Q: The target is the cyanophage baseplate Pam3 plug gp18 domain-containing protein: MEYIDIEKDLIPYRFDISLAEEMYTLEVHYNADYDFFTVDLELNGEILAVGEKLVYGMPIFYDIQDNRFPKVPIIPYDESEQQTEVNWKTLSESVFLYVIDEEGENTG

The starting binder is this nanobody: QLQLVESGGGLVQAGGSLRLSCTASGSYYYMGWFRQGPGKEREFVAVIFGSRGKTYYVDSVKGRFTISRDNAKNTLYLQMNSLKSEDTAVYYCAATRGKNSRFRYWGKGTRVTVSS

Predicted complex (target, then binder):
């Protein structure tokens, strides 16, 4: 299963990513006071979302009905099912941002 | 290992043309062009997706730049016409190793300077 690799030591930072054959930019932020992460989303220089919190088991942008948003779910998840939170200790250690693409789900 | 090597940068007068090349050594899923101007953040320029050759361009280069590839040579091209001083930048080739992944593999860049 494909996942988005987050380099915690670089936060805050932004990177370009291909999602469902569209070019997006994600910017990752960390709130040290409350120990959570957020992402901002851009498409072709247009800001689509700011401050979306990464919540365990919940697709990012799950309540948004806008055709410009990625057409593949992105879900913070621990495949071992040992963790239930997305925080500094877990992100990029046991919890990863999985991308669910029905056409290519099981390819290597 | 996937390695990307850009070439074709140089000094050109405004209104002129350049063609950039990027040769990949190894497997990739998608490749694209990015650039970083003086004192600016790196920005997307163009990408070509899939076997059907679906292309996307940043608005500022549409109609002037053309991305293409030669699969036999494992090479990506960027034809840059009607160059403007704003196009001055280091141009980077970048690649993904998956369909839904970040552009994580980068060349060292080739410098383009457009003089007026």
């Amino acid at each position: 299963m494909e996942y988005i690799d987050i380099e915690k030591d670089l936060i805050p930072y932004r990177f370009d990513i291909s999602l469902a054959e569209e070019m997006y930019t994600l910017e990752v932020h960390y709130n040290a006071d409350y120990d959570f992460f957020t992402v901002d989303l851009e498409l072709n220089g247009e800001i689509l979302a700011v401050g979306e919190k990464l919540v365990y088991g919940m697709p990012i942008f799950y309540d948004i009905q806008d055709n410009r948003f990625p057409k593949v779910p992105i879900i913070p998840y621990d495949e071992s099912e040992q963790q239930t939170e997305v925080n500094w200790k877990t992100l990029s250690e046991s919890v990863f941002l999985y991308v669910i693409d029905e056409e290519g789900e099981n390819t290597g | 290992q996937l390695q990307l090597v850009e070439s074709g940068g140089g000094l050109v007068q405004a209104g002129g043309s350049l063609r950039l090349s990027c040769t990949a050594s190894g497997s990739y899923y998608y490749m694209g062009w990015f650039r970083q101007g003086p004192g600016k953040e790196r920005e997307f320029v163009a990408v070509i997706f899939g076997s059907r050759g679906k292309t996307y361009y940043v608005d500022s280069v549409k109609g002037r730049f053309t991305i293409s590839r030669d699969n036999a040579k494992n090479t990506l091209y960027l034809q840059m016409n009607s160059l403007k001083s704003e196009d001055t930048a280091v141009y980077y080739c970048a690649a993904t190793r998956g369909k839904n992944s970040r552009f994580r593999y980068w060349g060292k860049g080739t410098r383009v300077t457009v003089s007026s």

Where do they meet?

A: The nanobody covers the target's strand residues around Phe15 to Met23 and nearby acidic loops. Binder Ser101 and Phe103 pair backbone to backbone with target Ser18 and Asp16. Numbering is sequential along each chain, not an antibody scheme. All structures and binding effects here are computed predictions, not laboratory measurements.

Q: What does N100Y/R102G do to the nanobody?

A: Computed binding goes down sharply. Asn100 hydrogen-bonds to target Glu2, Ala20 and Asp101, while Arg102 bonds to the target's Asp5 backbone and rests on Phe15. The variant has no reliable placement, and either substitution could be responsible.

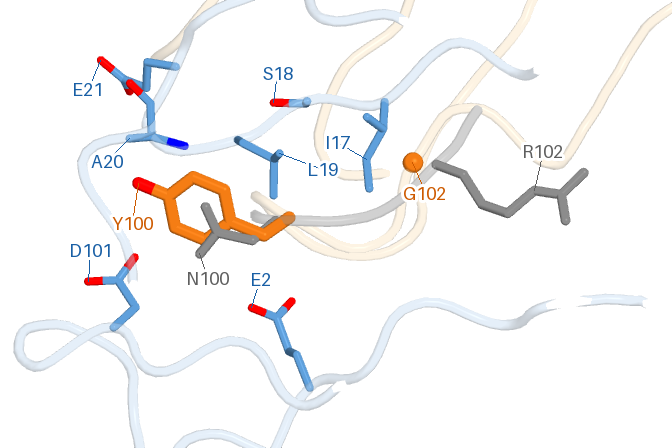
N100Y/R102G is laid onto the earlier pose near target Glu2, Ala20 and Asp101, with old side chains gray, new ones orange and target residues blue. Each close-up shows one of several predicted models, with close polar atoms joined by dashes; a bond that most other predictions lack is treated as absent in the text.

Q: What about K99R?

A: It is a poorer predicted binder than the start. Lys99 forms a salt bridge with target Asp101. Arginine keeps the charge, so shape may matter too, though its contacts are uncertain.

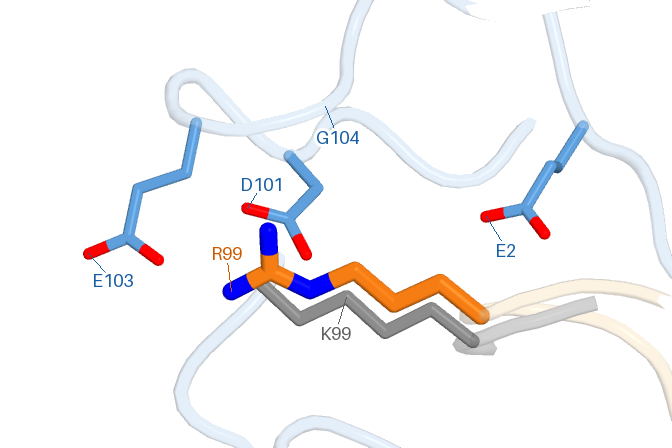
K99R is overlaid on the earlier pose beside target Glu2, Asp101 and Glu103.

Q: And R102K/F103L?

A: This design badly underperforms in silico. It replaces both the arginine lying on target Phe15 and the ring against target Asp16 and Met23. No dependable pose emerges, and this design alone cannot separate the two effects.

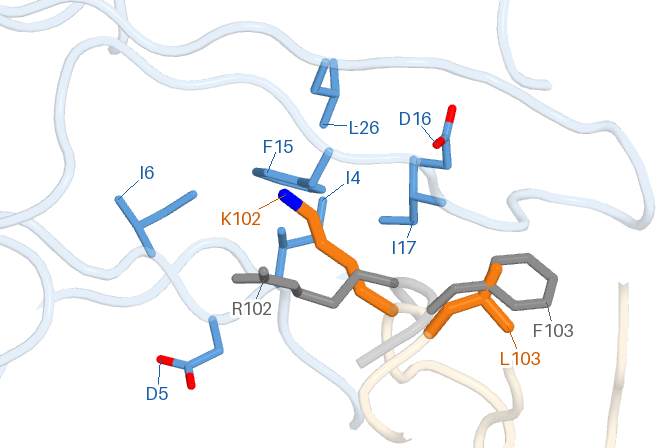
R102K/F103L is shown on the earlier pose with target Asp5, Phe15 and Asp16.

Q: How does N100V/R102K fare?

A: Computed binding falls steeply, leaving the pose unresolved. Valine cannot make Asn100's side-chain hydrogen bonds, and lysine lacks Arg102's flat guanidinium group. Either loss might matter.

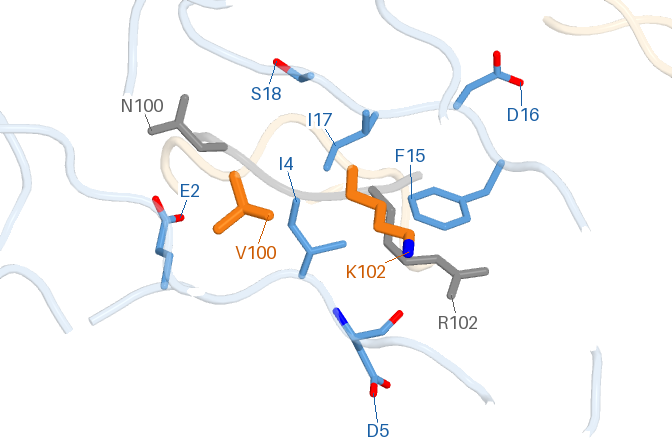
N100V/R102K is placed on the earlier pose near target Glu2, Asp5 and Phe15.

Q: What happens with K54H?

A: It is a much poorer predicted binder. Lys54 only grazes target Glu21 and Glu22, and the variant cannot be placed reliably, so contacts do not explain the drop. Losing positive charge beside two acids may contribute.

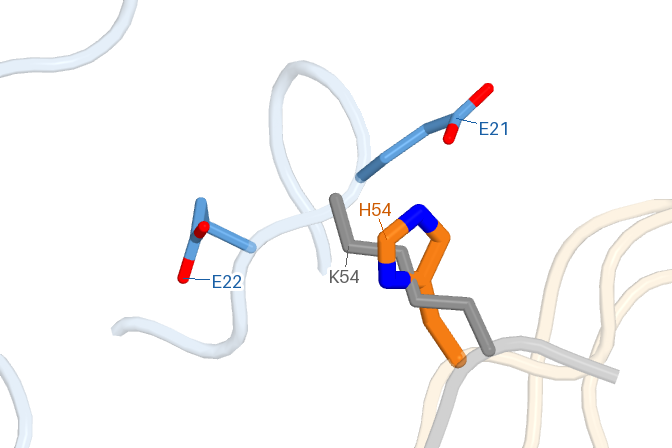
K54H is shown beside target Glu21 and Glu22.

Q: And G98H?

A: Computed binding is about unchanged. Histidine leans on target Glu2, which glycine hardly reaches, but binder Lys99 and Asn100 each lose a hydrogen bond to Glu2, and Phe103 loses its backbone bond to target Asp16. These effects may cancel, and the start remains the best design so far.

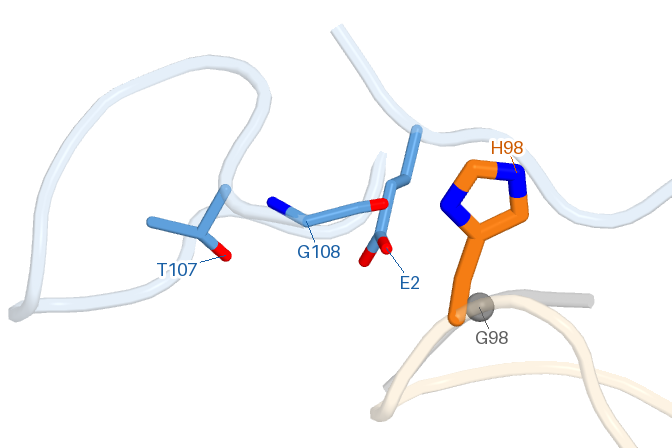
G98H appears with target Glu2, Thr107 and Gly108.

Q: What does F103H do?

A: Computed binding goes far down, with no trustworthy pose. Phe103 lies against target Asp16 and Met23, and the more polar histidine probably suits that methionine poorly.

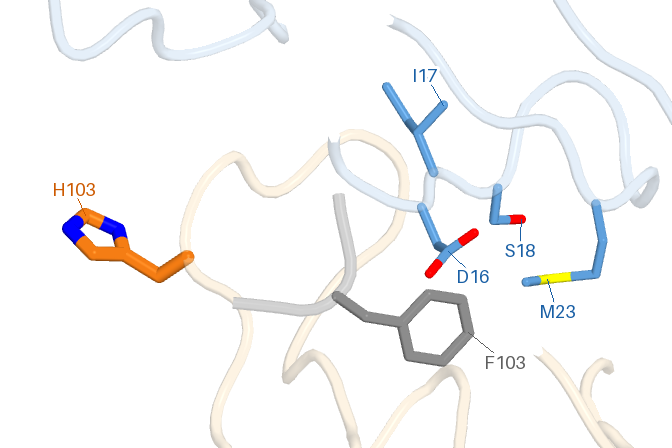
F103H is overlaid on the earlier pose near target Asp16 and Met23.

Q: How about Y30R?

A: It underperforms heavily in silico. Tyr30 touches target Ser18 and hydrogen-bonds to Glu21, whereas arginine's placement is uncertain. A positive charge near an acid is apparently not enough.

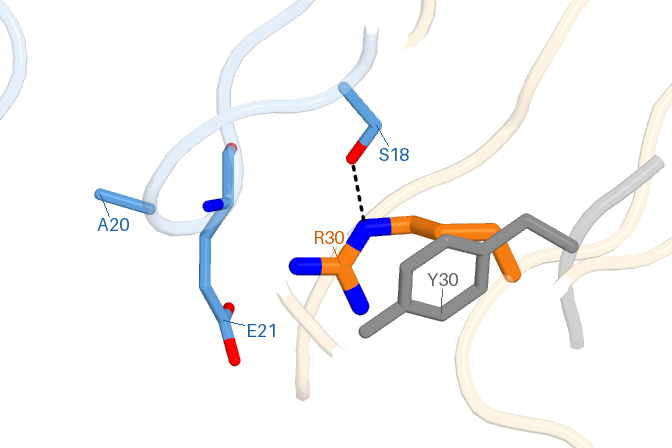
Y30R is shown with target Ser18, Ala20 and Glu21.

Q: And Y56D?

A: Computed binding goes up, making this the best design so far. Tyrosine's hydrogen bond and packing with target Glu22 give way to a like charge, which should be unfavorable. However, binder Arg52 and Lys54 gain salt bridges to target Glu21 and Glu22, respectively. These may outweigh both the repulsion and the lost contacts of binder Phe49 with target Ser18 and binder Arg104 with target Glu7.

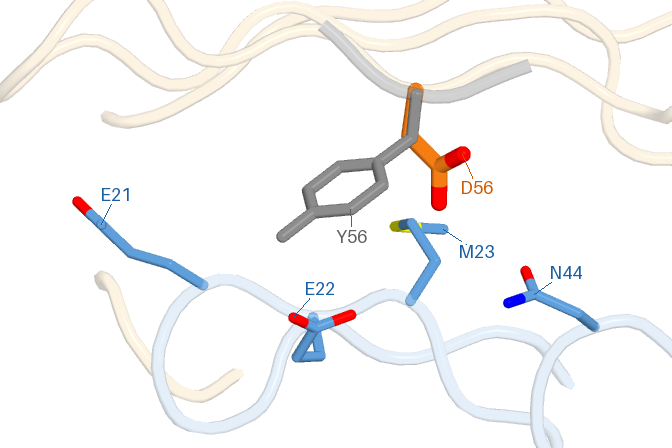
Y56D appears near target Glu21, Glu22 and Met23.

Q: With Y56D carried forward, what does Y30H do?

A: It outperforms that design in silico and is kept. Histidine still rests on target Ser18 and now hydrogen-bonds to it instead of Glu21. A compact polar ring may fit this spot better, even though binder Arg52 loses its salt bridge and Lys99 its backbone bond to target Ser18.

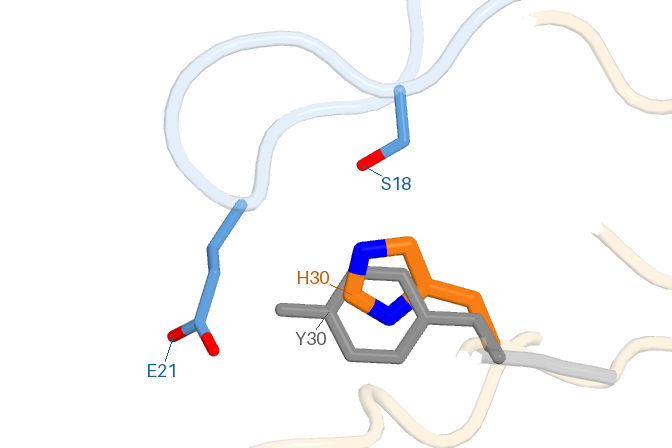
Y30H is shown beside target Ser18 and Glu21.

Q: What about adding Y29N/N100G to Y30H/Y56D?

A: The result is a far poorer predicted binder, with no settled pose. Tyr29 has no consistent target contact, while glycine removes Asn100's hydrogen-bonding amide. That makes N100G the likelier cause, although it is not isolated.

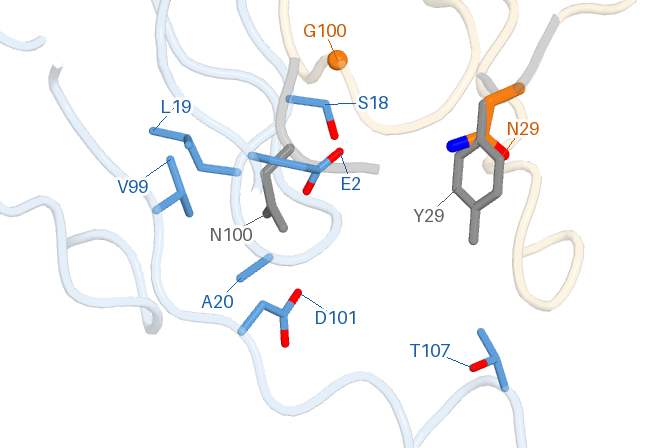
Y29N/N100G is laid onto the earlier pose near target Glu2, Ala20 and Asp101.

Q: And F103L by itself?

A: Computed binding holds roughly level, and Phe103 stays. Leucine preserves the backbone bond to target Asp16 and the contact with Met23, suggesting that hydrophobicity matters more than aromaticity here. It also points toward R102K as the problem in R102K/F103L, though the background differs.

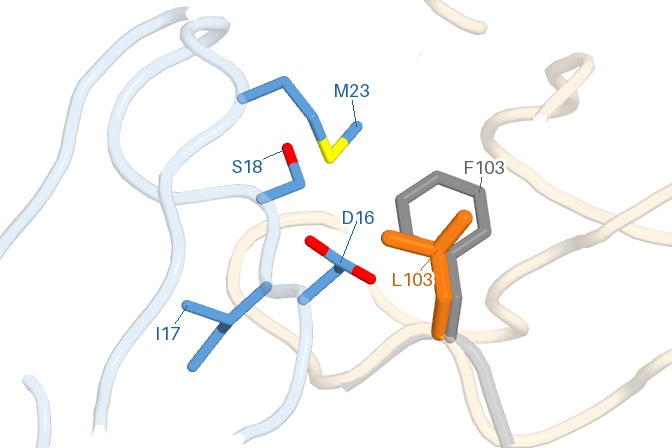
F103L appears with target Asp16, Ile17 and Met23.

Q: What does F49L do?

A: Computed binding drops a long way. Phe49 spans target Glu21, Glu22 and Met23, while leucine reaches only Glu21. Binder Lys54 also loses its bond to that glutamate's backbone. The broad ring seems necessary to cover this stretch.

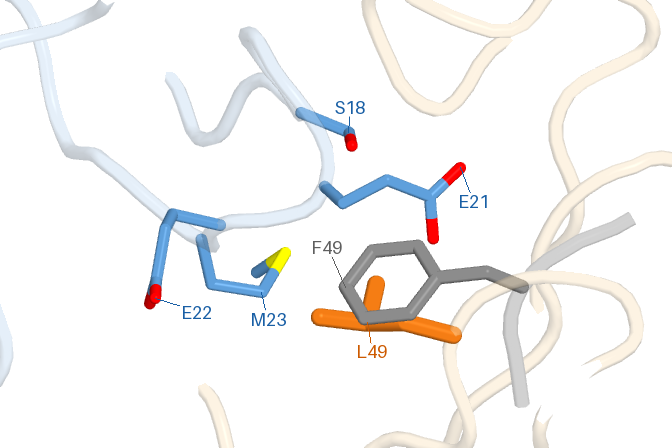
F49L is shown against target Glu21, Glu22 and Met23.

Q: How does R52K fare?

A: It performs about the same in silico and is not kept. Arg52 only brushes target Glu21 in the best design so far, and lysine makes no lasting contact, so there is probably little to lose.

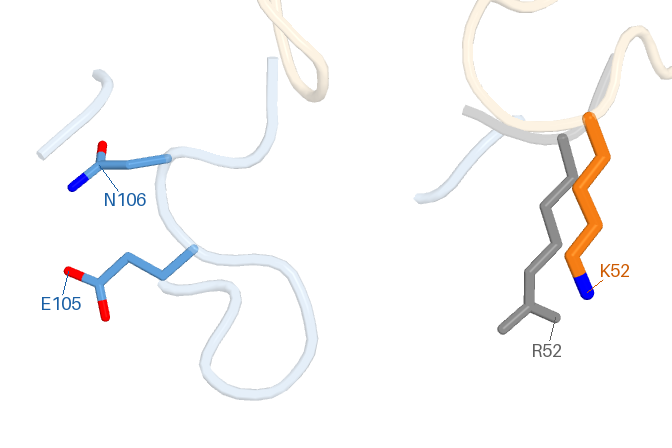
R52K is shown with target Glu105 and Asn106.

Q: And R52N/R102V?

A: This is a better predicted binder and becomes the best design so far. Asn52 turns a glancing contact with target Glu21 into a hydrogen bond. Val102 gives up arginine's bonds to target Asp5 and Glu7 but still sits against Phe15 and Ile17, a hydrophobic patch that plausibly suits it. Binder Asn100 loses touch with target Leu19. Neither substitution can be credited alone.

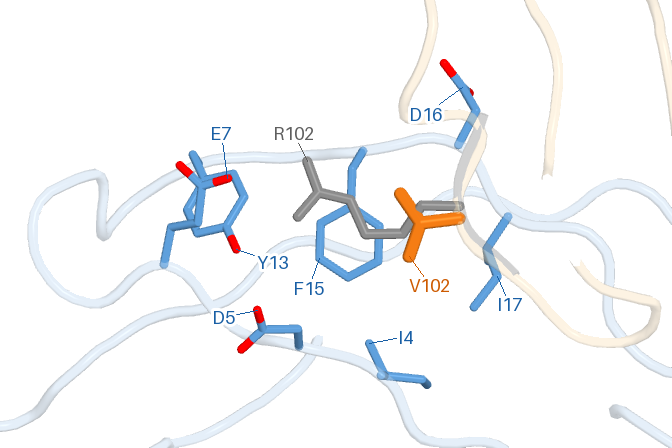
R102V appears near target Asp5, Glu7, Phe15 and Ile17.

Q: From there, what does N100Y/V102P do?

A: It underperforms in silico. Tyr100 lies against target Glu2, Leu19 and Val99 and still bonds to Asp101, but lacks asparagine's hydrogen bonds to Glu2 and Ala20. Pro102 retains target Phe15 but loses Ile17, and binder His30 loses its bond to target Ser18. New salt bridges from binder Lys54 and Arg104 apparently do not compensate, and the two substitutions' shares are unknown.

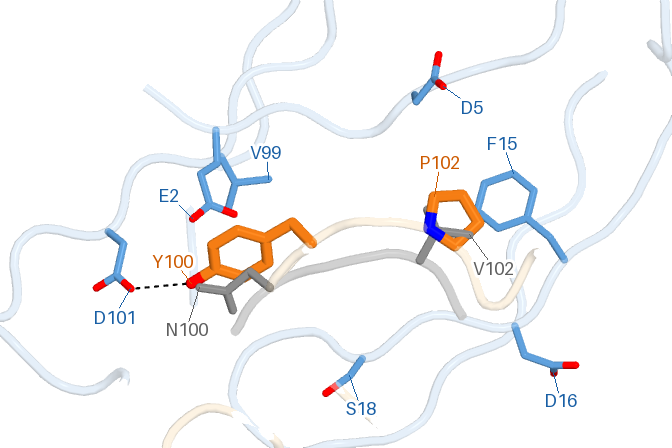
N100Y/V102P is shown with target Glu2, Phe15, Val99 and Asp101.

Q: Which design is best overall?

A: Y30H/R52N/Y56D/R102V, a far better predicted binder than the start, with a confidently modelled interface: QLQLVESGGGLVQAGGSLRLSCTASGSYYHMGWFRQGPGKEREFVAVIFGSNGKTDYVDSVKGRFTISRDNAKNTLYLQMNSLKSEDTAVYYCAATRGKNSVFRYWGKGTRVTVSS

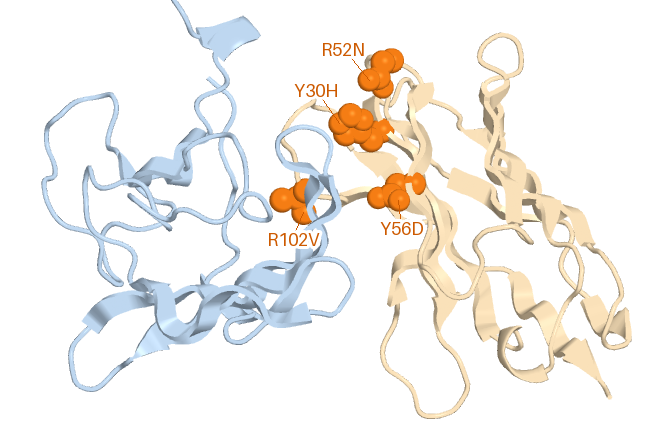
The whole final complex shows the target in pale blue and the binder in pale orange, with side chains that differ from the start as orange spheres.

Q: What does this target want from a binder?

A: The predictions favor backbone pairing from binder positions 101 and 103 to target Ser18 and Asp16, supported by hydrophobic side chains. That means phenylalanine or leucine at 103 and phenylalanine at 49, joining binder Phe44 and Val47 around target Met23. Valine at 102 covers target Phe15 and Ile17, and is favored together with binder Asn52.

Around this core, they favor specific polar partners: binder His30 for target Ser18, Lys54 for target Glu22, Lys99 for target Asp101, and Asn100 for target Glu2 and Asp101. Binder Asp56 is preferred to tyrosine, perhaps through its neighbors.

They disfavor arginine at 30 or 99, histidine at 54 or 103, and leucine at 49. Every design replacing Asn100, or placing glycine, lysine or proline at 102, also has lower computed binding, though always as a double substitution. Although the site is acidic, the predictions favor well-placed side chains over simply adding positive charge.